# Changing an antibody Fv against a BrnT family toxin

The target was a BrnT family toxin from Actinomycetes: MELKWTDKNEAHIARHGVSPAEVEQALSGRPLVFLHGREHTIIAQGTTYAGRYLTIVLTESIDGSFYVVTARDMTLRELKTFRKKKQ

The starting Fv, numbered sequentially along each chain, was: VH: QVQLQQSGPRLVRPSQTLSLTCAISGDSDKTSFNRYSWIRQSPSRGLEWLGRTIFKIPGLNYYAVSVKSRITVNPDTSRNQFTLQLNSVTPEDTALYYCARSERLPGSLLYFKYWGQGTLVTVSS VL: QSALTQPASVSGSPGQSITISCTGTSSDVEYYYFGSWYQQHPDKAPKVLLYDVNKRASGVSSRFSGSKSGNTASLTISGLQAEDQADYHCSSVTSNKQTVFGGGTKLTVL

Here is the predicted structure of the unmutated complex.
């Protein structure tokens, strides 16, 4: 999955203490879960190499790369559901 | 090499649902987020893109404005296929229907690299 | 009908060069990102010639070239051959992620 990074979205996820590297790790690993978001967005849920559980919101760009709208730690409800799923 | 094989009925009555299937073979890259589309062709309207899906991300679909109230494109990763459902058809939906796979290269726009063989669907009483 | 305008037909003699235009109508709130050109022989599926305006797909002759100026993309075919006689379709993506095709151009090689 090719991600589109800008100064804007890097600064936005930094407010949640999330780096682009952590997002890349969570999206490259297993298990990785995709859920429907609002208005053509995708919710991706994955784990960093350090074991951090992330919820990542993506949208498809014109060139087919994915723009990171936001990234944050999973809620407890999200984590419970994520742990039950298999890759 | 990637091949797209279409199947489905060639005659559909007005008001019914047109359903077509596109089976995908020869693709060993299961990690790619490939885009699959339905495109139709008629003498009066030429080529007309209907919609697309991303095979690994169900629910990220884009549909042509002209059909978005009637269309569903469904990926089926377990059968390595995807389907078109077009509801409430009229004779205006008579066309040659293609499935196609888009290719994306880093820094490039999507383009339709692989095409199915085409299925002529007639909507008639 | 189509948001992309192509001439209905063009013709040329063997060895000549021809150019097929594809112009987006920009009166709407949408922008056109010109992408690709397809060749279609009778009773065949379309085959991609160019993507990203001017990049040739694998196996496509260097006789096919593309350019863009403003809201118009162009396909140029040099050294026309009989087998170039076909329909040619342009395609773009809009800012609303709609894929659109031109109405098509029938090329006749005389």
């Amino acid at each position: 999955m090719e991600l589109k990074w800008t100064d804007k979205n890097e600064a936005h996820i930094a407010r949640h203490g999330v780096s682009p590297a952590e997002v890349e790790q969570a999206l490259s690993g297993r298990p990785l879960v995709f859920l429907h978001g609002r208005e053509h967005t995708i919710i991706a849920q994955g784990t960093t190499y350090a074991g951090r559980y992330l919820t990542i919101v993506l949208t498809e760009s014109i060139d087919g790369s994915f723009y990171v709208v936001t990234a944050r730690d999973m809620t407890l409800r999200e984590l419970k559901t994520f742990r039950k799923k298999k890759q | 090499q990637v091949q797209l094989q279409q199947s489905g009925p060639r005659l559909v009555r007005p008001s019914q649902t047109l359903s077509l299937t596109c089976a995908i073979s020869g693709d060993s890259d299961k990690t790619s987020f490939n885009r699959y589309s339905w495109i139709r062709q008629s003498p009066s309207r030429g080529l007309e893109w209907l919609g697309r899906t991303i095979f690994k991300i169900p629910g990220l679909n884009y549909y042509a404005v002209s059909v978005k109230s009637r269309i569903t494109v469904n990926p089926d990763t377990s059968r390595n296929q995807f389907t078109l459902q077009l509801n409430s058809v009229t004779p205006e939906d008579t066309a040659l229907y293609y499935c196609a796979r888009s290719e994306r290269l880093p820094g490039s726009l999507l383009y339709f690299k692989y095409w199915g063989q085409g299925t002529l669907v007639t909507v008639s009483s | 009908q189509s948001a992309l305008t192509q001439p209905a037909s063009v013709s040329g003699s063997p060895g000549q060069s021809i150019t097929i235009s594809c112009t987006g109508t920009s009166s709407d709130v949408e922008y056109y990102y010109f992408g690709s050109w397809y060749q279609q022989h009778p009773d065949k599926a379309p085959k991609v010639l160019l993507y990203d305006v001017n990049k040739r797909a694998s196996g496509v002759s260097s006789r096919f070239s593309g350019s863009k100026s403003g809201n118009t993309a162009s396909l140029t075919i040099s050294g026309l051959q009989a087998e170039d006689q076909a329909d040619y379709h342009c395609s773009s993506v809009t800012s609303n992620k709609q894929t659109v095709f031109g109405g098509g151009t029938k090329l006749t090689v005389l």

All structures and outcomes described here were computed predictions, and none was measured in an experiment.

## Heavy-chain p.Leu60Tyr

The calculation favored heavy-chain p.Leu60Tyr, which became the baseline. In CDR-H2, leucine had rested against target His40 and Ile42. Tyrosine kept both contacts and also reached target Glu60, packing against it and forming a hydrogen bond. A ring with a polar tip appeared to suit this partly hydrophobic, partly charged surface.

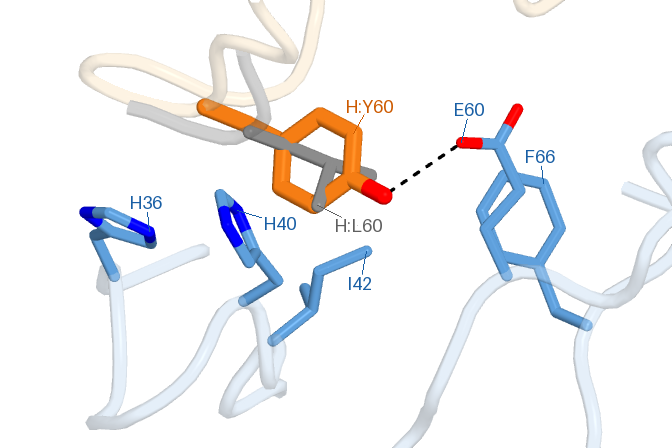
Heavy-chain p.Leu60Tyr, with the old side chain in gray, the new one in orange, and target residues including His40, Ile42 and Glu60 in blue. Throughout, dashed lines are the polar contacts of just the one model drawn; the discussion ignores those that don't recur across predictions.

## Heavy-chain p.Arg35Tyr + p.Arg104Lys

With heavy-chain p.Arg35Tyr + p.Arg104Lys, predicted affinity was lower. In CDR-H1, tyrosine replaced the salt bridge to target Glu60 with a hydrogen bond and lost the bond to target Gly64's backbone. In CDR-H3, lysine lost arginine's salt bridges to target Glu2 and Asp63. Either change could have been responsible.

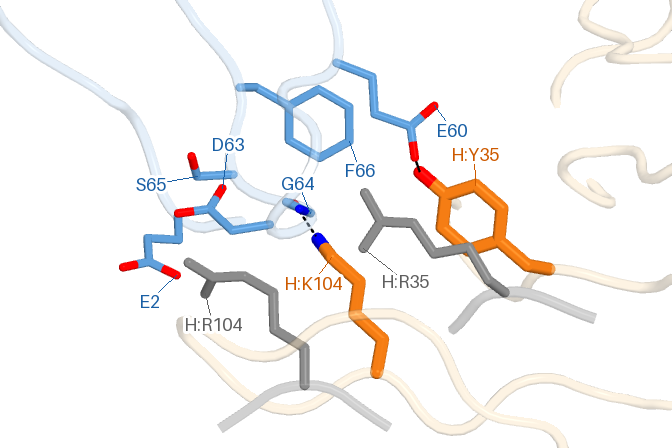
Heavy-chain p.Arg35Tyr + p.Arg104Lys beside target Glu2, Glu60, Asp63 and Gly64.

## Heavy-chain p.Phe33Glu

Heavy-chain p.Phe33Glu was disfavored by the calculation. The CDR-H1 phenylalanine had covered target Met1, Phe34 and Phe66, whereas glutamate offered only a hydrogen bond to the backbone of target Glu2. That was probably poor compensation for uncovering a hydrophobic patch.

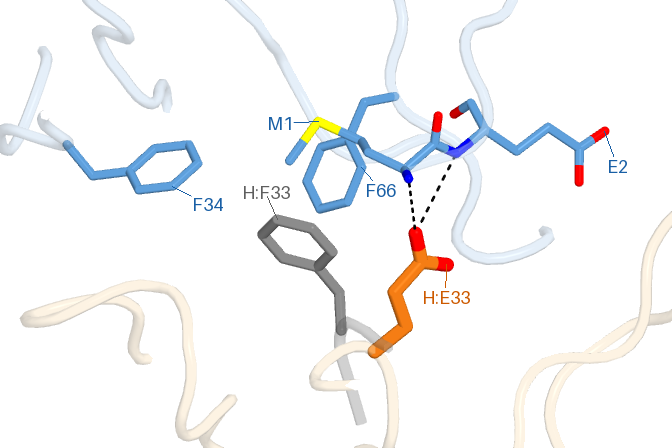
Heavy-chain p.Phe33Glu with target Met1, Glu2, Phe34 and Phe66.

## Heavy-chain p.Gly59Ala + p.Leu110Tyr

Heavy-chain p.Gly59Ala + p.Leu110Tyr gave far lower predicted affinity. The glycine's backbone had hydrogen-bonded to target His36, while the CDR-H3 leucine had only grazed target Glu60, Asp63 and Gly64. The variant could not be placed reliably on the target, so contacts offered no explanation.

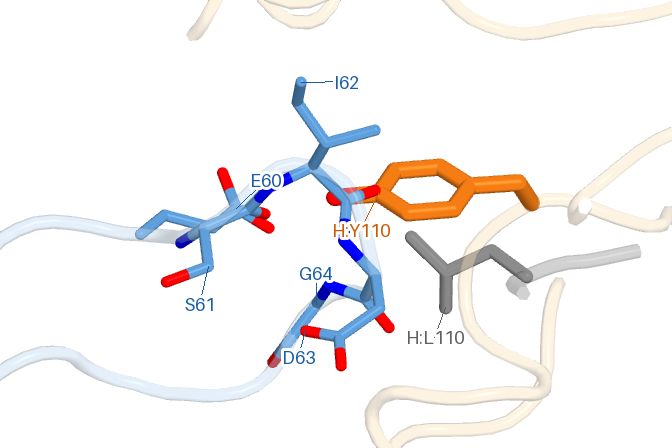
Heavy-chain p.Leu110Tyr, overlaid on the baseline's pose, near target Glu60 through Gly64.

## Heavy-chain p.Arg35Tyr + p.Arg104His

Heavy-chain p.Arg35Tyr + p.Arg104His was strongly disfavored by the calculation. Both replacements still packed against the target and hydrogen-bonded to its backbone, but the arginines' salt bridges to target Glu2, Glu60 and Asp63 were gone. Filling the space apparently could not substitute for positive charge on this acidic surface.

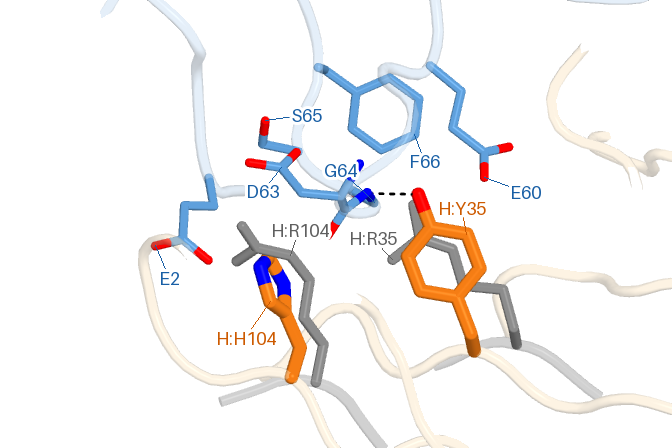
Heavy-chain p.Arg35Tyr + p.Arg104His with target Glu2, Glu60, Asp63 and Gly64.

## Heavy-chain p.Phe33Trp + p.Tyr60Trp

Heavy-chain p.Phe33Trp + p.Tyr60Trp left predicted affinity about the same and was not kept. Heavy-chain Trp33 covered the same patch as phenylalanine. Heavy-chain Trp60 lost the hydrogen bond to target Glu60 but added packing against target His36 and Phe66, possibly an even trade.

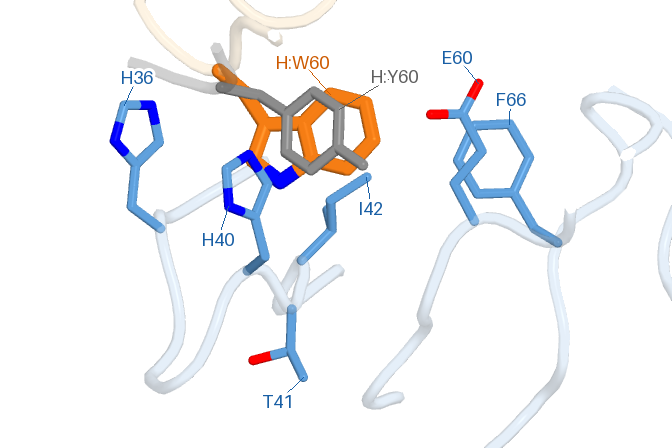
Heavy-chain p.Tyr60Trp among target His36, His40, Ile42, Glu60 and Phe66.

## Heavy-chain p.Arg35Leu + p.Asn61Leu

For heavy-chain p.Arg35Leu + p.Asn61Leu, predicted affinity was much lower. The arginine's salt bridge to target Glu60 disappeared, as did the hydrogen bond from the asparagine's backbone to target His40. The pose shifted, heavy-chain Arg52 lost its own bridge to target Glu60, and heavy-chain Arg104 switched from target Glu2 to Glu60. The disruption thus spread beyond the changed residues.

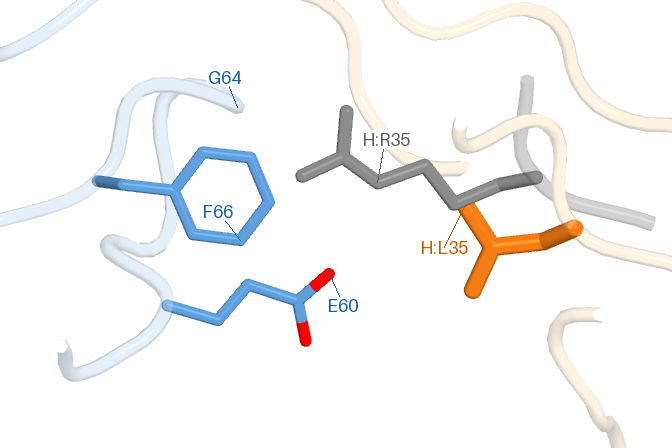
Heavy-chain p.Arg35Leu near target Glu60, Gly64 and Phe66.

## Heavy-chain p.Phe33Leu + p.Leu110Pro

Heavy-chain p.Phe33Leu + p.Leu110Pro had higher predicted affinity and became the baseline. The new leucine still met target Met1, Phe34 and Phe66, while proline only brushed target Asp63. Elsewhere, heavy-chain Ile57 and Tyr60 gained packing against target His36, and heavy-chain Thr31 against target Arg30, although some other packing was lost. The loops may have settled better, but neither change could be credited alone.

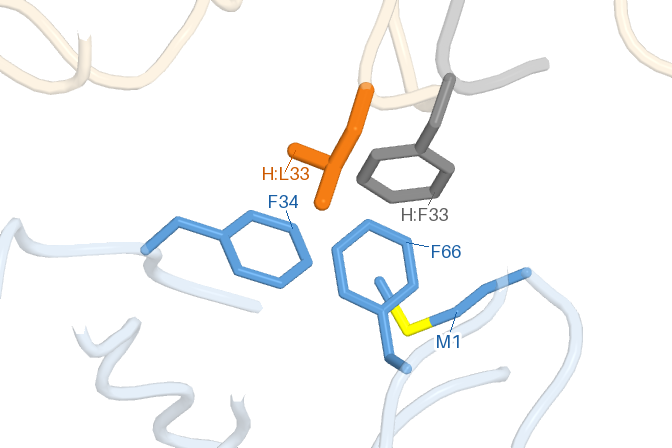
Heavy-chain p.Phe33Leu against target Met1, Phe34 and Phe66.

## Heavy-chain p.Tyr60Leu

The reversion, heavy-chain p.Tyr60Leu, was heavily disfavored by the calculation. Leucine retained target His40 and Ile42 but lost the packing against target His36 and Glu60, along with the hydrogen bond. This again suggested that the larger ring's reach mattered.

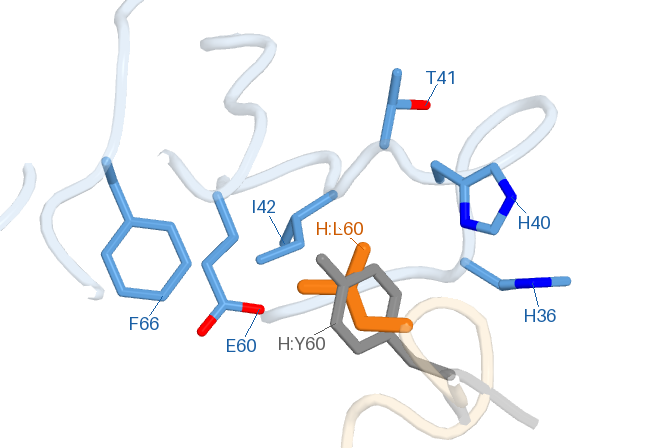
Heavy-chain p.Tyr60Leu with target His36, His40, Ile42 and Glu60.

## Heavy-chain p.Thr31Asp + p.Ser108Asp

Heavy-chain p.Thr31Asp + p.Ser108Asp made little difference to the calculation, so the baseline stood. Threonine had touched and hydrogen-bonded to target Arg30, yet aspartate found no stable contact despite its complementary charge. Heavy-chain position 108 remained at the fringe of target Asp63. Both sites seemed peripheral.

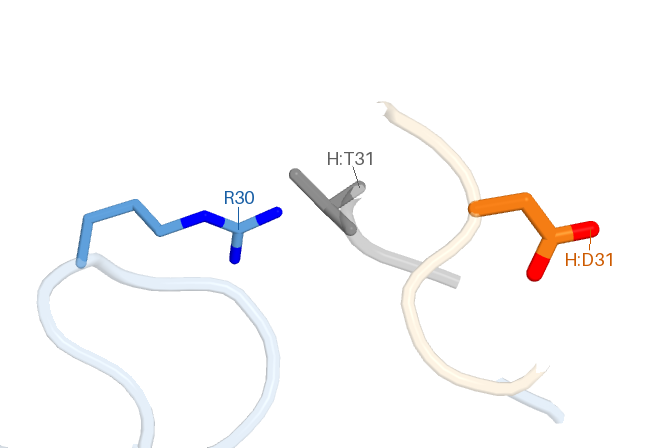
Heavy-chain p.Thr31Asp and target Arg30.

## Heavy-chain p.Pro110Ile

After heavy-chain p.Pro110Ile, predicted affinity was essentially unchanged, and proline stayed. Proline had skimmed target Asp63, and isoleucine merely skimmed Asp63 and Gly64. The salt bridge between heavy-chain Arg52 and target Glu60 vanished without evident cost.

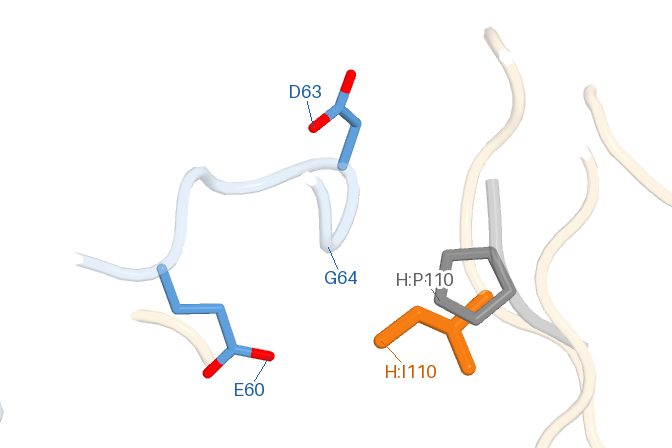
Heavy-chain p.Pro110Ile near target Glu60, Asp63 and Gly64.

## Heavy-chain p.Arg35Asn

Heavy-chain p.Arg35Asn lowered predicted affinity. The short, neutral asparagine scarcely reached target Glu60, losing both that salt bridge and the hydrogen bond to target Gly64's backbone. This variant isolated the arginine and suggested that its length and charge were useful.

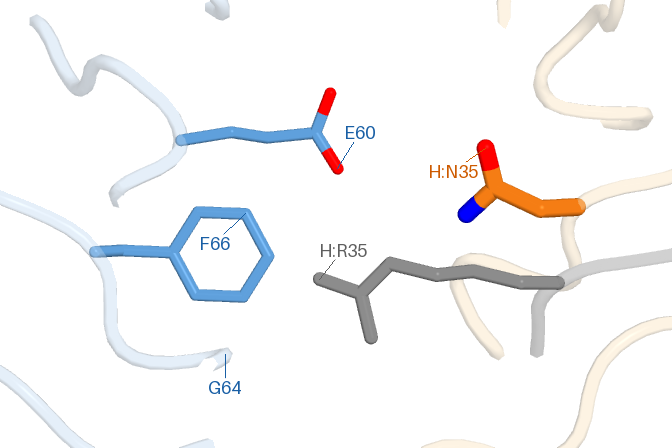
Heavy-chain p.Arg35Asn beside target Glu60, Gly64 and Phe66.

## Heavy-chain p.Ile54Thr

Heavy-chain p.Ile54Thr was disfavored by the calculation. This CDR-H2 isoleucine had only glanced off target Ile42 and Glu60, and threonine made no lasting contact. However, heavy-chain Leu33 lost its packing against target Phe34, as did heavy-chain Tyr60 against target Glu60. Isoleucine may have helped hold those residues in place.

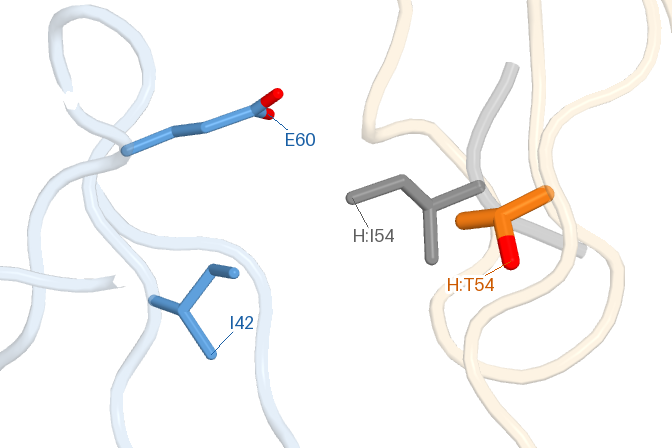
Heavy-chain p.Ile54Thr with target Ile42 and Glu60.

## Heavy-chain p.Leu33Phe + p.Pro106Arg

With heavy-chain p.Leu33Phe + p.Pro106Arg, predicted affinity fell. Phenylalanine met target Met1 and Phe34 but missed Phe66, and heavy-chain Ile57 lost target His36. In CDR-H3, arginine packed against target Glu2, which proline had hardly touched. The lost packing may have outweighed that gain, though the two changes were not separated.

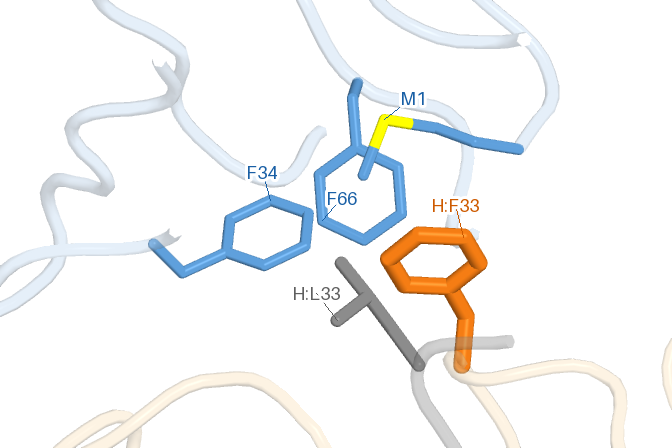
Heavy-chain p.Leu33Phe facing target Met1, Phe34 and Phe66.

## Heavy-chain p.Ile57Val + p.Pro106Lys

Heavy-chain p.Ile57Val + p.Pro106Lys was favored by the calculation and carried forward. In CDR-H2, the smaller valine kept target Phe34, His36 and Ile42 and added Leu35, perhaps by letting the loop sit closer. Lysine packed against target Glu2, a plausible charge match, although no salt bridge appeared. Either change, or both, could have supplied the gain.

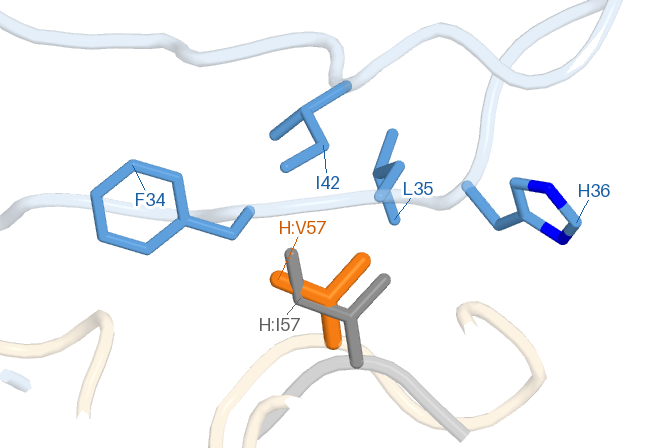
Heavy-chain p.Ile57Val against target Phe34, Leu35, His36 and Ile42.

## Light-chain p.Ser95Glu

Light-chain p.Ser95Glu was neither favored nor disfavored, and serine stayed. Both side chains at this CDR-L3 position made only marginal contact with target Ile62, probably too little for the added charge to matter.

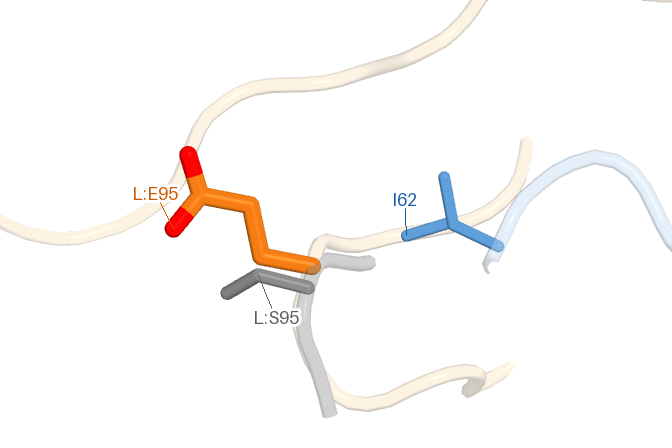
Light-chain p.Ser95Glu near target Ile62.

## Heavy-chain p.Arg104Lys + light-chain p.Ser95Met

Heavy-chain p.Arg104Lys + light-chain p.Ser95Met held predicted affinity about level and was not adopted. Lysine kept the salt bridge to target Glu2 but lost the bonds to target Asp63, while methionine only grazed target Ile62. This tolerance hinted that heavy-chain p.Arg35Tyr had driven the earlier loss when paired with the same lysine, although the baseline had since changed.

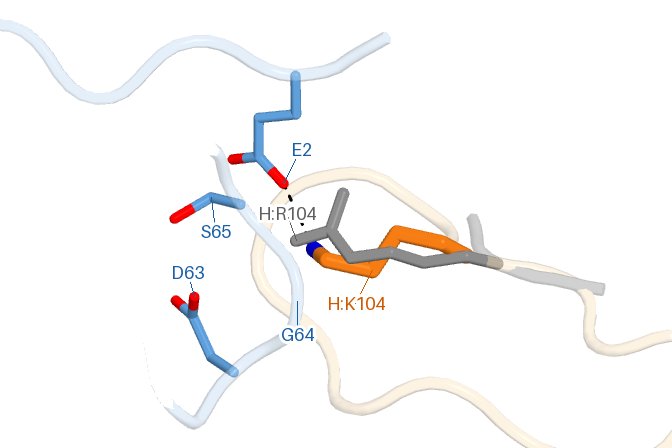
Heavy-chain p.Arg104Lys with target Glu2, Asp63, Gly64 and Ser65.

## The resulting design

The best design carried heavy-chain p.Phe33Leu + p.Ile57Val + p.Leu60Tyr + p.Pro106Lys + p.Leu110Pro and the original light chain. Its predicted affinity was far higher than the starting design's, and its interface was modelled with confidence.

Its sequence was: VH: QVQLQQSGPRLVRPSQTLSLTCAISGDSDKTSLNRYSWIRQSPSRGLEWLGRTIFKVPGYNYYAVSVKSRITVNPDTSRNQFTLQLNSVTPEDTALYYCARSERLKGSLPYFKYWGQGTLVTVSS VL: QSALTQPASVSGSPGQSITISCTGTSSDVEYYYFGSWYQQHPDKAPKVLLYDVNKRASGVSSRFSGSKSGNTASLTISGLQAEDQADYHCSSVTSNKQTVFGGGTKLTVL

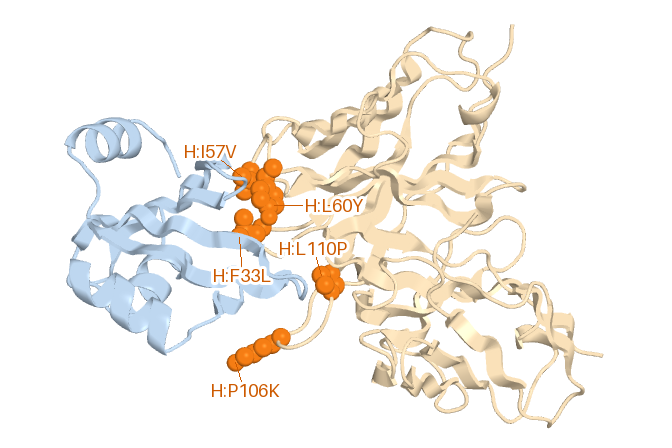
The whole final complex, with the target in pale blue, the binder in pale orange and the changed side chains as orange spheres.

## What the predictions favored for this target

The predictions favored positive charge facing the target's acidic residues. Heavy-chain Arg35 paired with target Glu60, and every variant that replaced it fared worse. Heavy-chain Arg104 engaged target Glu2 and Asp63, with lysine tolerated in a variant that kept the Glu2 bridge.

They also favored an aromatic residue at heavy-chain position 60, spanning target His36, His40, Ile42 and Glu60. Tyrosine had the clearest support, and tryptophan was tolerated in a paired change. Hydrophobic side chains suited heavy-chain positions 33, 54 and 57, around target Met1, Phe34, Ile42 and Phe66. The backbones of heavy-chain Gly59 and Asn61 added hydrogen bonds to target His36 and His40.

The changes to avoid were removing the positive charge at heavy-chain position 35, placing an acid at 33, putting polar threonine at 54 and returning 60 to leucine. Heavy-chain Gly59 and Asn61 also warranted caution, though each was changed only as part of a strongly disfavored pair.